Mutations in a minibinder against a PepSY domain-containing protein

The target was a PepSY domain-containing protein from Hyphomicrobiales.

Target sequence: MNDIMSFSAAEMLAKIWSIQQALEDAGIDHSPTIYRDDAISIVANPPGEKWEIDVCEDGSVDFEVFKSTSMQGEAELHAAIATVKTENEA

Starting binder sequence: NLAGLPVEEARRVLLEEGKRAAREAAAEAPPSEIDWEEVAYRAGDVIFRLFKEIVSEIKDPEELRRHRRAALEVFIEVYDYMKAYKKALQ

A model of the two together, with the target as the first chain:
């Protein structure tokens, strides 16, 4: 069983290269990170949005967009935390 | 023989050989004609083949997980290396 993942793994670095080069050419801030032991996540921050781009070891690419809301302050942060805490305790 | 290398040594070997593979692949063309996606593909292939050899005798699931994480980190580092190398050739 000498090469059970070679296609997917070799494609993984090529996909990472292609995607990050395209983001850089577009002037989109991005950075790679690792959330799971079978994917590399590219987090991109175009204006007003956050993109999560998961390059999985099988060569698949998952894309998710998070849109920002208005900027808020510390009081709003604590209120939001309290709301989620209350919801988790229900 | 690479089988069973501890994760810290495995990371070093994968990184150095990944960088070497990228340099060798890039050297096959004049700087203006380098297919960087193909370079990434070949570097990824070398890293993956060495990774399989290194982990071929690892039985402990926790140790294997650490090695997989290290390989993903190496992919990120080789991308950074290739980006710097491409810029240096311009």
């Amino acid at each position: 069983m000498n090469d059970i993942m070679s296609f997917s793994a070799a494609e993984m670095l090529a996909k990472i290269w292609s995607i990050q080069q395209a983001l850089e050419d577009a002037g989109i801030d991005h950075s790679p990170t690792i959330y799971r032991d079978d994917a590399i996540s590219i987090v991109a921050n175009p204006p007003g949005e956050k993109w999560e781009i998961d390059v999985c070891e099988d060569g698949s690419v998952d894309f998710e967009v998070f849109k920002s809301t208005s900027m808020q302050g510390e009081a709003e942060l604590h209120a939001a935390i309290a709301t989620v805490k209350t919801e988790n305790e229900a | 023989n690479l089988a069973g290398l501890p994760v810290e040594e495995a990371r070093r070997v994968l990184l150095e050989e990944g960088k070497r593979a990228a340099r060798e692949a890039a050297a096959e063309a004049p700087p203006s004609e380098i297919d960087w996606e193909e370079v990434a593909y070949r570097a990824g292939d070398v890293i993956f083949r060495l990774f399989k050899e290194i982990v071929s005798e690892i039985k402990d699931p926790e140790e294997l997980r650490r090695h997989r994480r290290a390989a993903l980190e190496v992919f990120i580092e080789v991308y950074d290396y290739m980006k710097a190398y491409k810029k240096a050739l311009q």

All structures and effects described here were computed rather than measured, and real binding may differ.

The first step was L72W, in the binder's third helix, and predicted affinity decreased. Leucine had rested against target M12, I34, D37 and I40. Tryptophan kept these partners, reached target M5 and E57, and hydrogen bonded to the D37 backbone. Elsewhere, binder F51 met target M5, while binder A40 lost target W17. The added contacts did not explain the decline, though the larger ring may have shifted the overall fit. Leucine stayed.

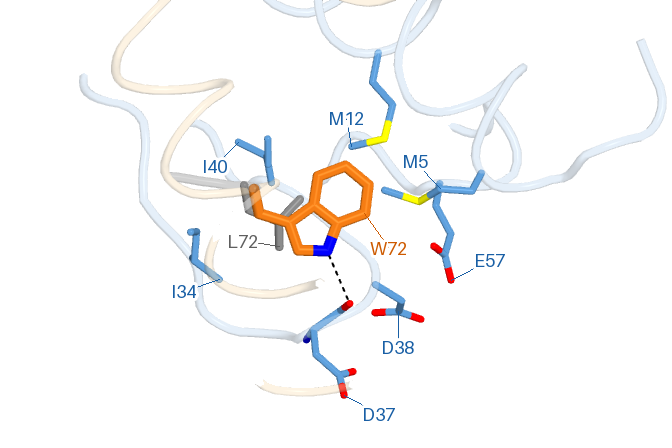
Binder mutation L72W, with the old side chain in gray, the new one in orange, and target residues including M12, I34 and D37 in blue. The close-ups each come from a single predicted structure, whose polar contacts are dashed; a bond that most other predictions lack is treated as absent in the text.

With G44Y, in the second helix, computed binding went down sharply. Glycine had only grazed target A10 and L13, and the tyrosine variant could not be placed reliably on the target. The helix probably lay too close to the target here to admit a ring, and the mutation was dropped.

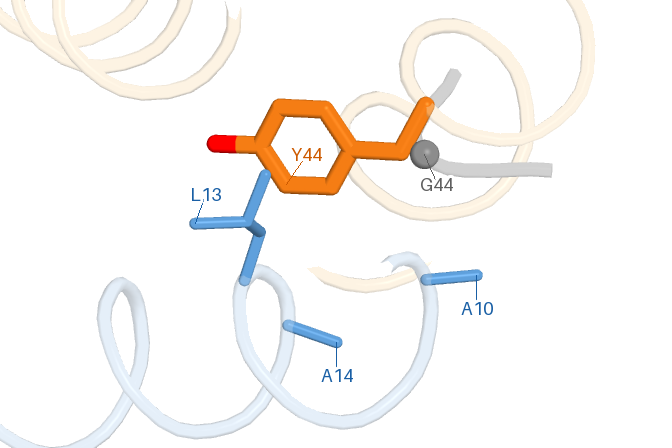
Binder mutation G44Y beside target A10, L13 and A14.

Y79F, in the third helix, had a negative predicted effect. Tyrosine had packed against target W17 and Q20, whereas phenylalanine gave no dependable model of the complex. The two differ only by a hydroxyl, which suggested that this polar tip mattered. The parent sequence kept Y79.

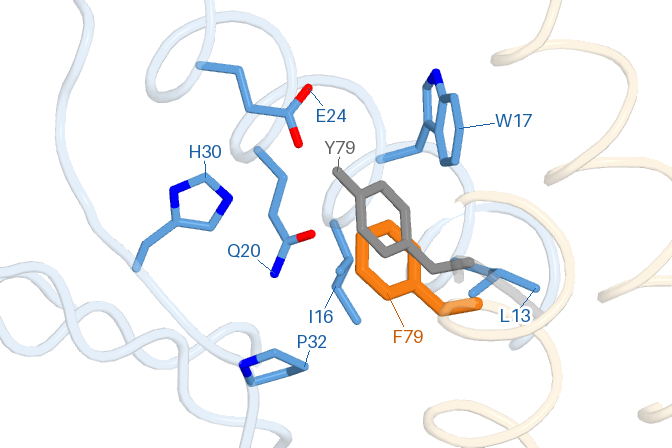
Binder mutation Y79F with nearby target residues, including W17 and Q20.

G44R made the binder much less likely to bind, by the model. Glycine's faint contact with target A10 and L13 gave way to a complex with no trustworthy arrangement. Flexible, charged arginine fared much as tyrosine had, pointing to size as the shared problem. Glycine remained.

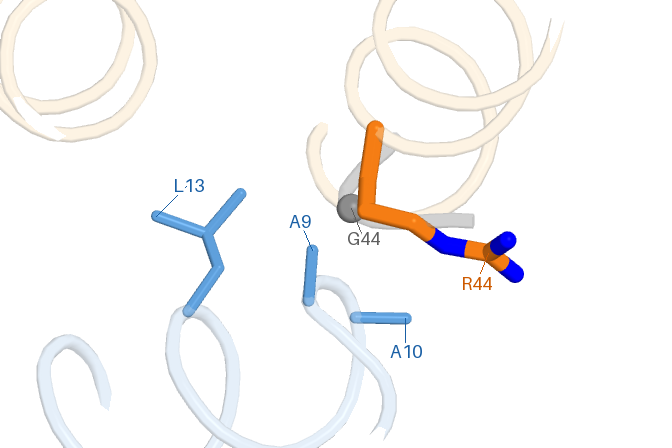
Binder mutation G44R near target A9, A10 and L13.

Predicted affinity decreased with I76F, in the third helix. Isoleucine had fitted against a nonpolar patch formed by target P32, I34 and I40. Phenylalanine is also nonpolar, so its longer, flatter shape may have been the difficulty, but the modelled complex was too uncertain to tell. The parent sequence was unchanged.

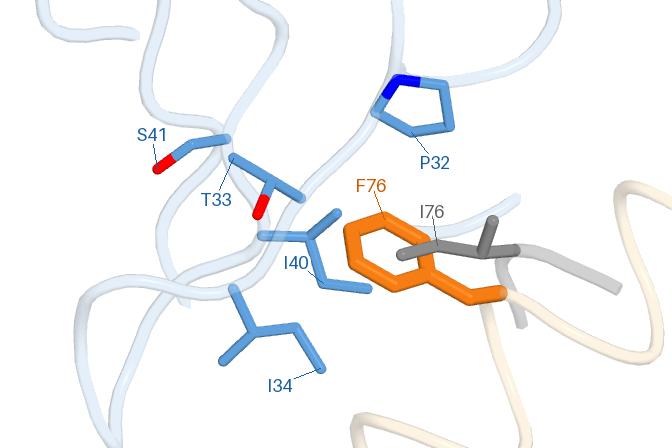
Binder mutation I76F among target residues including P32, I34 and I40.

With F48E, in the second helix, computed binding went up sharply. Phenylalanine had simply leaned on target A9. Glutamate packed against target S8 and A9 and hydrogen bonded to the backbone of A9 and A10. These two residues begin a target helix, where backbone NH groups lack their usual partners and the helix dipole favors negative charge, so the carboxylate probably acted as a cap. Binder F75 also gained target I16 and binder V78 gained target L13, while binder I76 lost target I40. F48E entered the parent sequence.

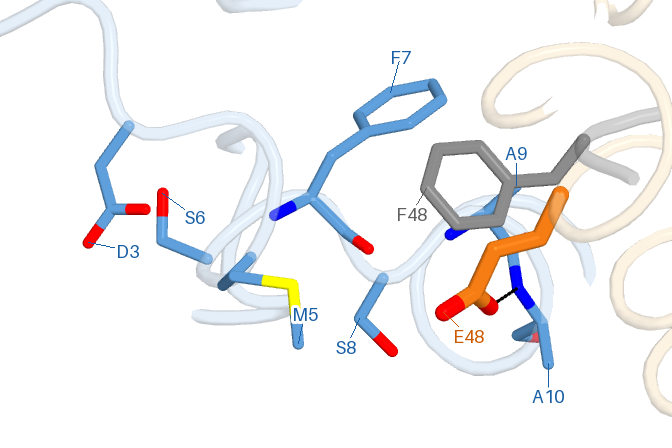
Binder mutation F48E beside the target stretch that includes S8, A9 and A10.

The next step, D45Q/R68K, increased predicted affinity. In the second helix, aspartate had hardly reached target A10, and the longer, neutral glutamine settled against it. In the third, lysine preserved the salt bridge that arginine had made with target E57. The closer packing was a plausible cause, but neither mutation was tried alone, so the credit could not be divided. Both were carried forward.

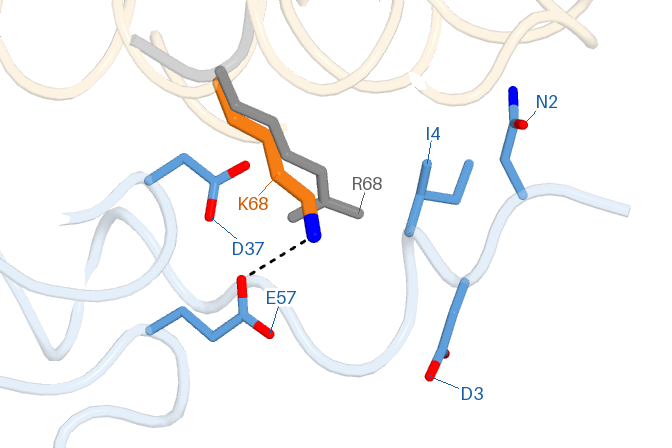
Binder mutation R68K with target residues including D37 and E57.

For I58Q/Y79W, the predicted effect was strongly negative. Binder position 58, in a loop, had no lasting target contact with either side chain. At 79, tryptophan kept tyrosine's packing against target I16, W17 and Q20 and added H30 and P32, but gave up the hydrogen bond that tyrosine by now made to target Q21. Binder E37 and K83 gained contact with target A14 and W17, respectively, while binder K52, E73 and F75 lost target I4, I34 and I16.

Losing that hydrogen bond would fit the Y79F result, although replacing a nonpolar loop residue might also have unsettled the binder's own fold. Neither mutation was kept.

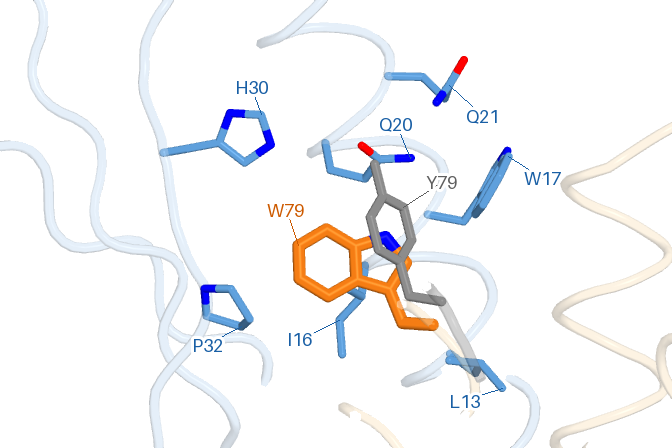
Binder mutation Y79W amid target residues including W17, Q20, Q21 and H30.

K59D left computed binding about where it was. Neither lysine nor aspartate at this loop position engaged the target consistently, which was probably why reversing the charge mattered so little. The parent sequence retained lysine.

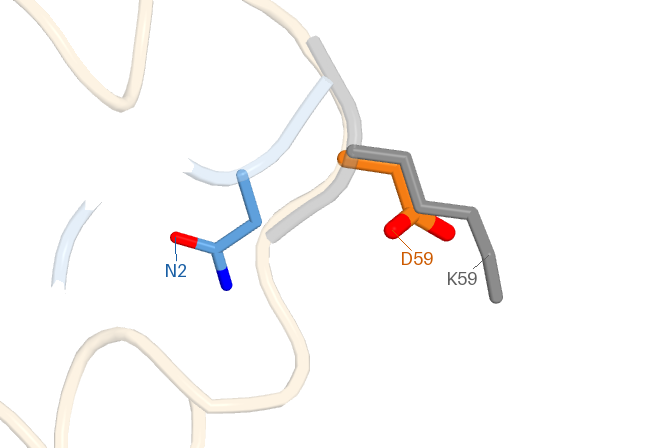
Binder mutation K59D shown with target N2.

After E37N, in the second helix, predicted affinity was essentially unchanged. Both glutamate and asparagine merely brushed target A14, W17 and S18, suggesting that the negative charge contributed little. A contact appeared between binder L64 and target I4 without evident benefit, and the mutation was not adopted.

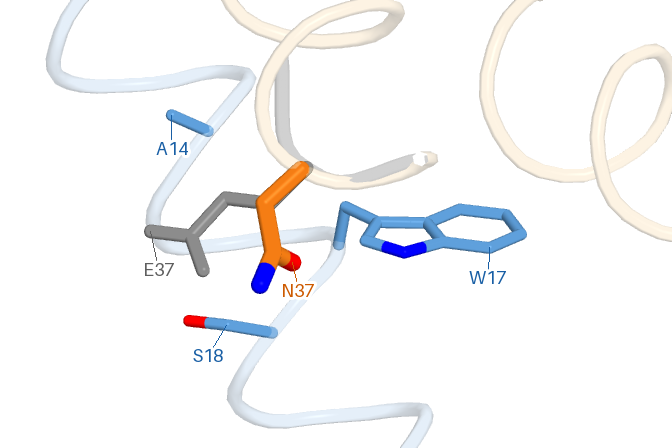
Binder mutation E37N facing target A14, W17 and S18.

E37R/K59E left the binder about as likely to bind, by the model. Arginine went beyond glutamate's light touch, packing against target A14 and hydrogen bonding to target S18, while binder position 59 still had no regular partner. A hydrogen bond at the rim of an interface competes with water, which may explain the lack of gain. The pair was set aside.

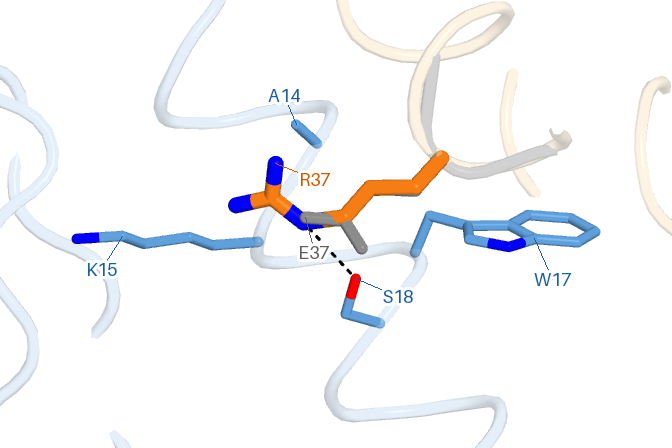
Binder mutation E37R with target A14, K15, W17 and S18.

Computed binding went up with F75L, in the third helix. Phenylalanine had contacted target F7, A9, M12, L13, I16 and I40, and leucine kept all but F7 and I16. Meanwhile, binder I47, L64 and K68 picked up target A9, I4 and F7, respectively. The smaller side chain may have let both helices seat better while still covering this nonpolar patch. F75L joined the parent sequence.

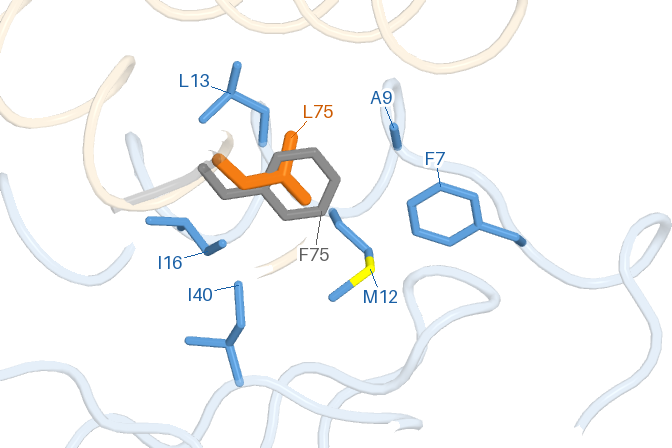
Binder mutation F75L among target F7, A9, M12, L13, I16 and I40.

G44W brought a large decrease in predicted affinity. Glycine had skimmed target A9, A10 and L13, and with tryptophan no convincing bound arrangement emerged. As with tyrosine and arginine, lack of room was the likeliest reason, and glycine was kept.

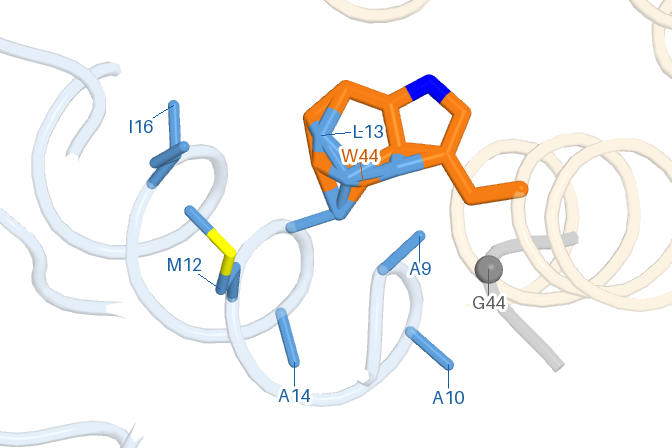
Binder mutation G44W next to target residues including A9, A10 and L13.

The predicted effect of K86Q, in the third helix, was neutral. Glutamine still lay against target W17 but lacked lysine's hydrogen bond to target Q21, and binder L75 gained contact with target F7. That particular hydrogen bond therefore seemed dispensable, though the parent sequence kept K86.

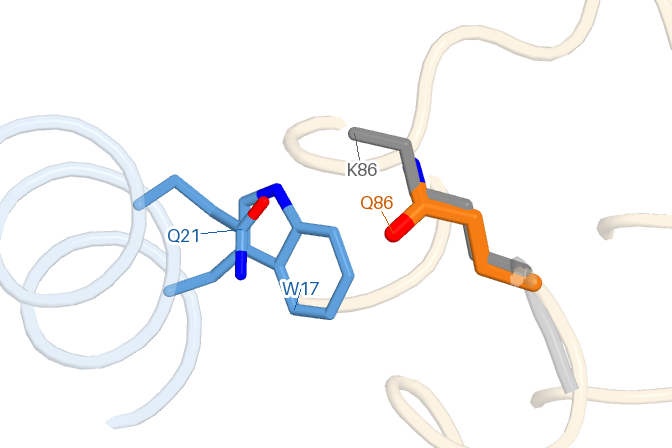
Binder mutation K86Q alongside target W17 and Q21.

With P6S, computed binding held steady. This binder loop position made no persistent target contact as proline or serine, so the swap presumably had little bearing on the interface. It was not carried forward.

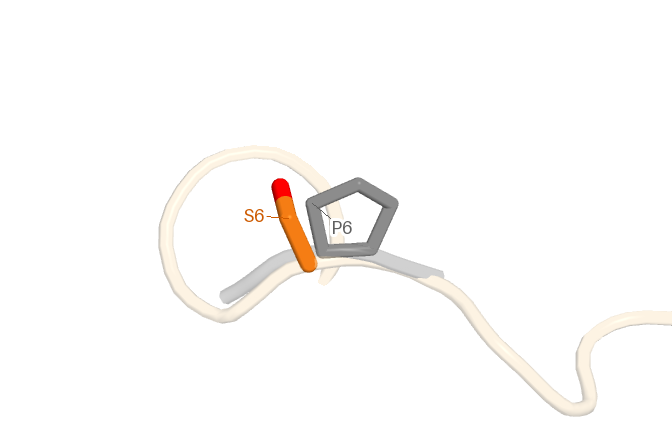
Binder mutation P6S, with no target residue near enough to be drawn.

E37L made no appreciable difference to predicted affinity. In the parent sequence, glutamate now rested on target A14, and leucine reached target W17 as well. Together with the asparagine and arginine variants, this suggested a tolerant position where extra contact earned little. Glutamate stayed.

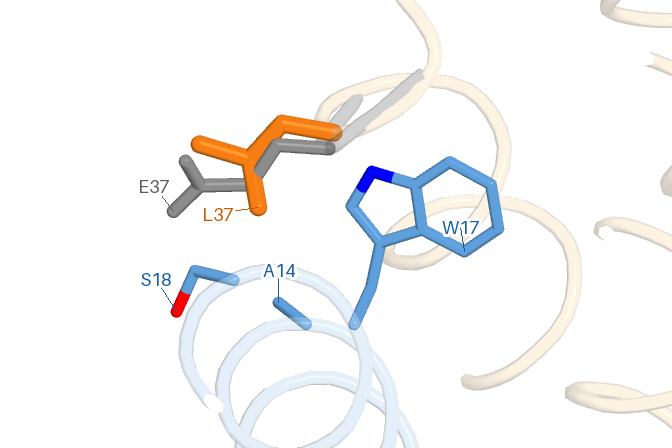
Binder mutation E37L beside target A14, W17 and S18.

The best design in the series carried D45Q/F48E/R68K/F75L. By the model, it was far more likely to bind than the starting binder, and its interface was predicted with confidence.

Final binder sequence: NLAGLPVEEARRVLLEEGKRAAREAAAEAPPSEIDWEEVAYRAGQVIERLFKEIVSEIKDPEELRRHKRAALEVLIEVYDYMKAYKKALQ

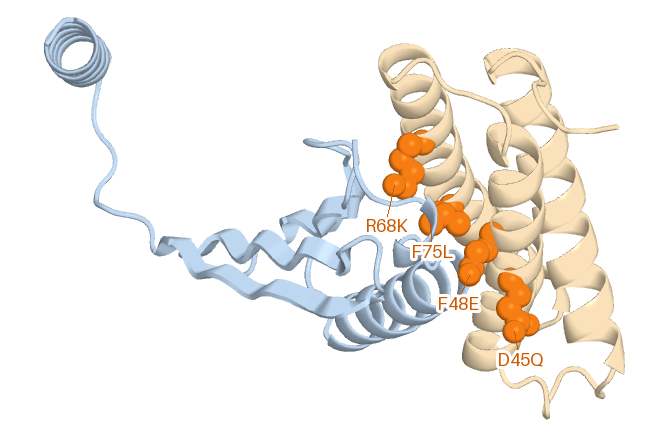
The whole final complex, with the target in pale blue, the binder in pale orange, and the side chains changed by D45Q/F48E/R68K/F75L as orange spheres.

For this target, the predictions favored a nonpolar center of moderately sized side chains, with binder L72, L75 and I76 covering target M12, L13, P32, I34 and I40. Aromatic rings fared worse at each of these positions, even where they touched more of the target. Nearby, binder W36, A40, Y79 and M82 gathered around target W17.

Among polar residues, the clearest preference was for glutamate at binder position 48, hydrogen bonding to the backbone at the start of the target helix. The predictions also favored tyrosine at 79, able both to pack and to hydrogen bond to target Q21, and binder Q45 and K68 as a pair, facing target A10 and E57. Binder K83 formed a salt bridge with target E24, although its importance was not tested.

Binder positions 6, 37, 59 and 86 tolerated the substitutions tried. The changes to avoid, by the model, were adding aromatic bulk to the nonpolar center, giving up the hydroxyl of Y79 and, most consistently, putting a large side chain in place of G44.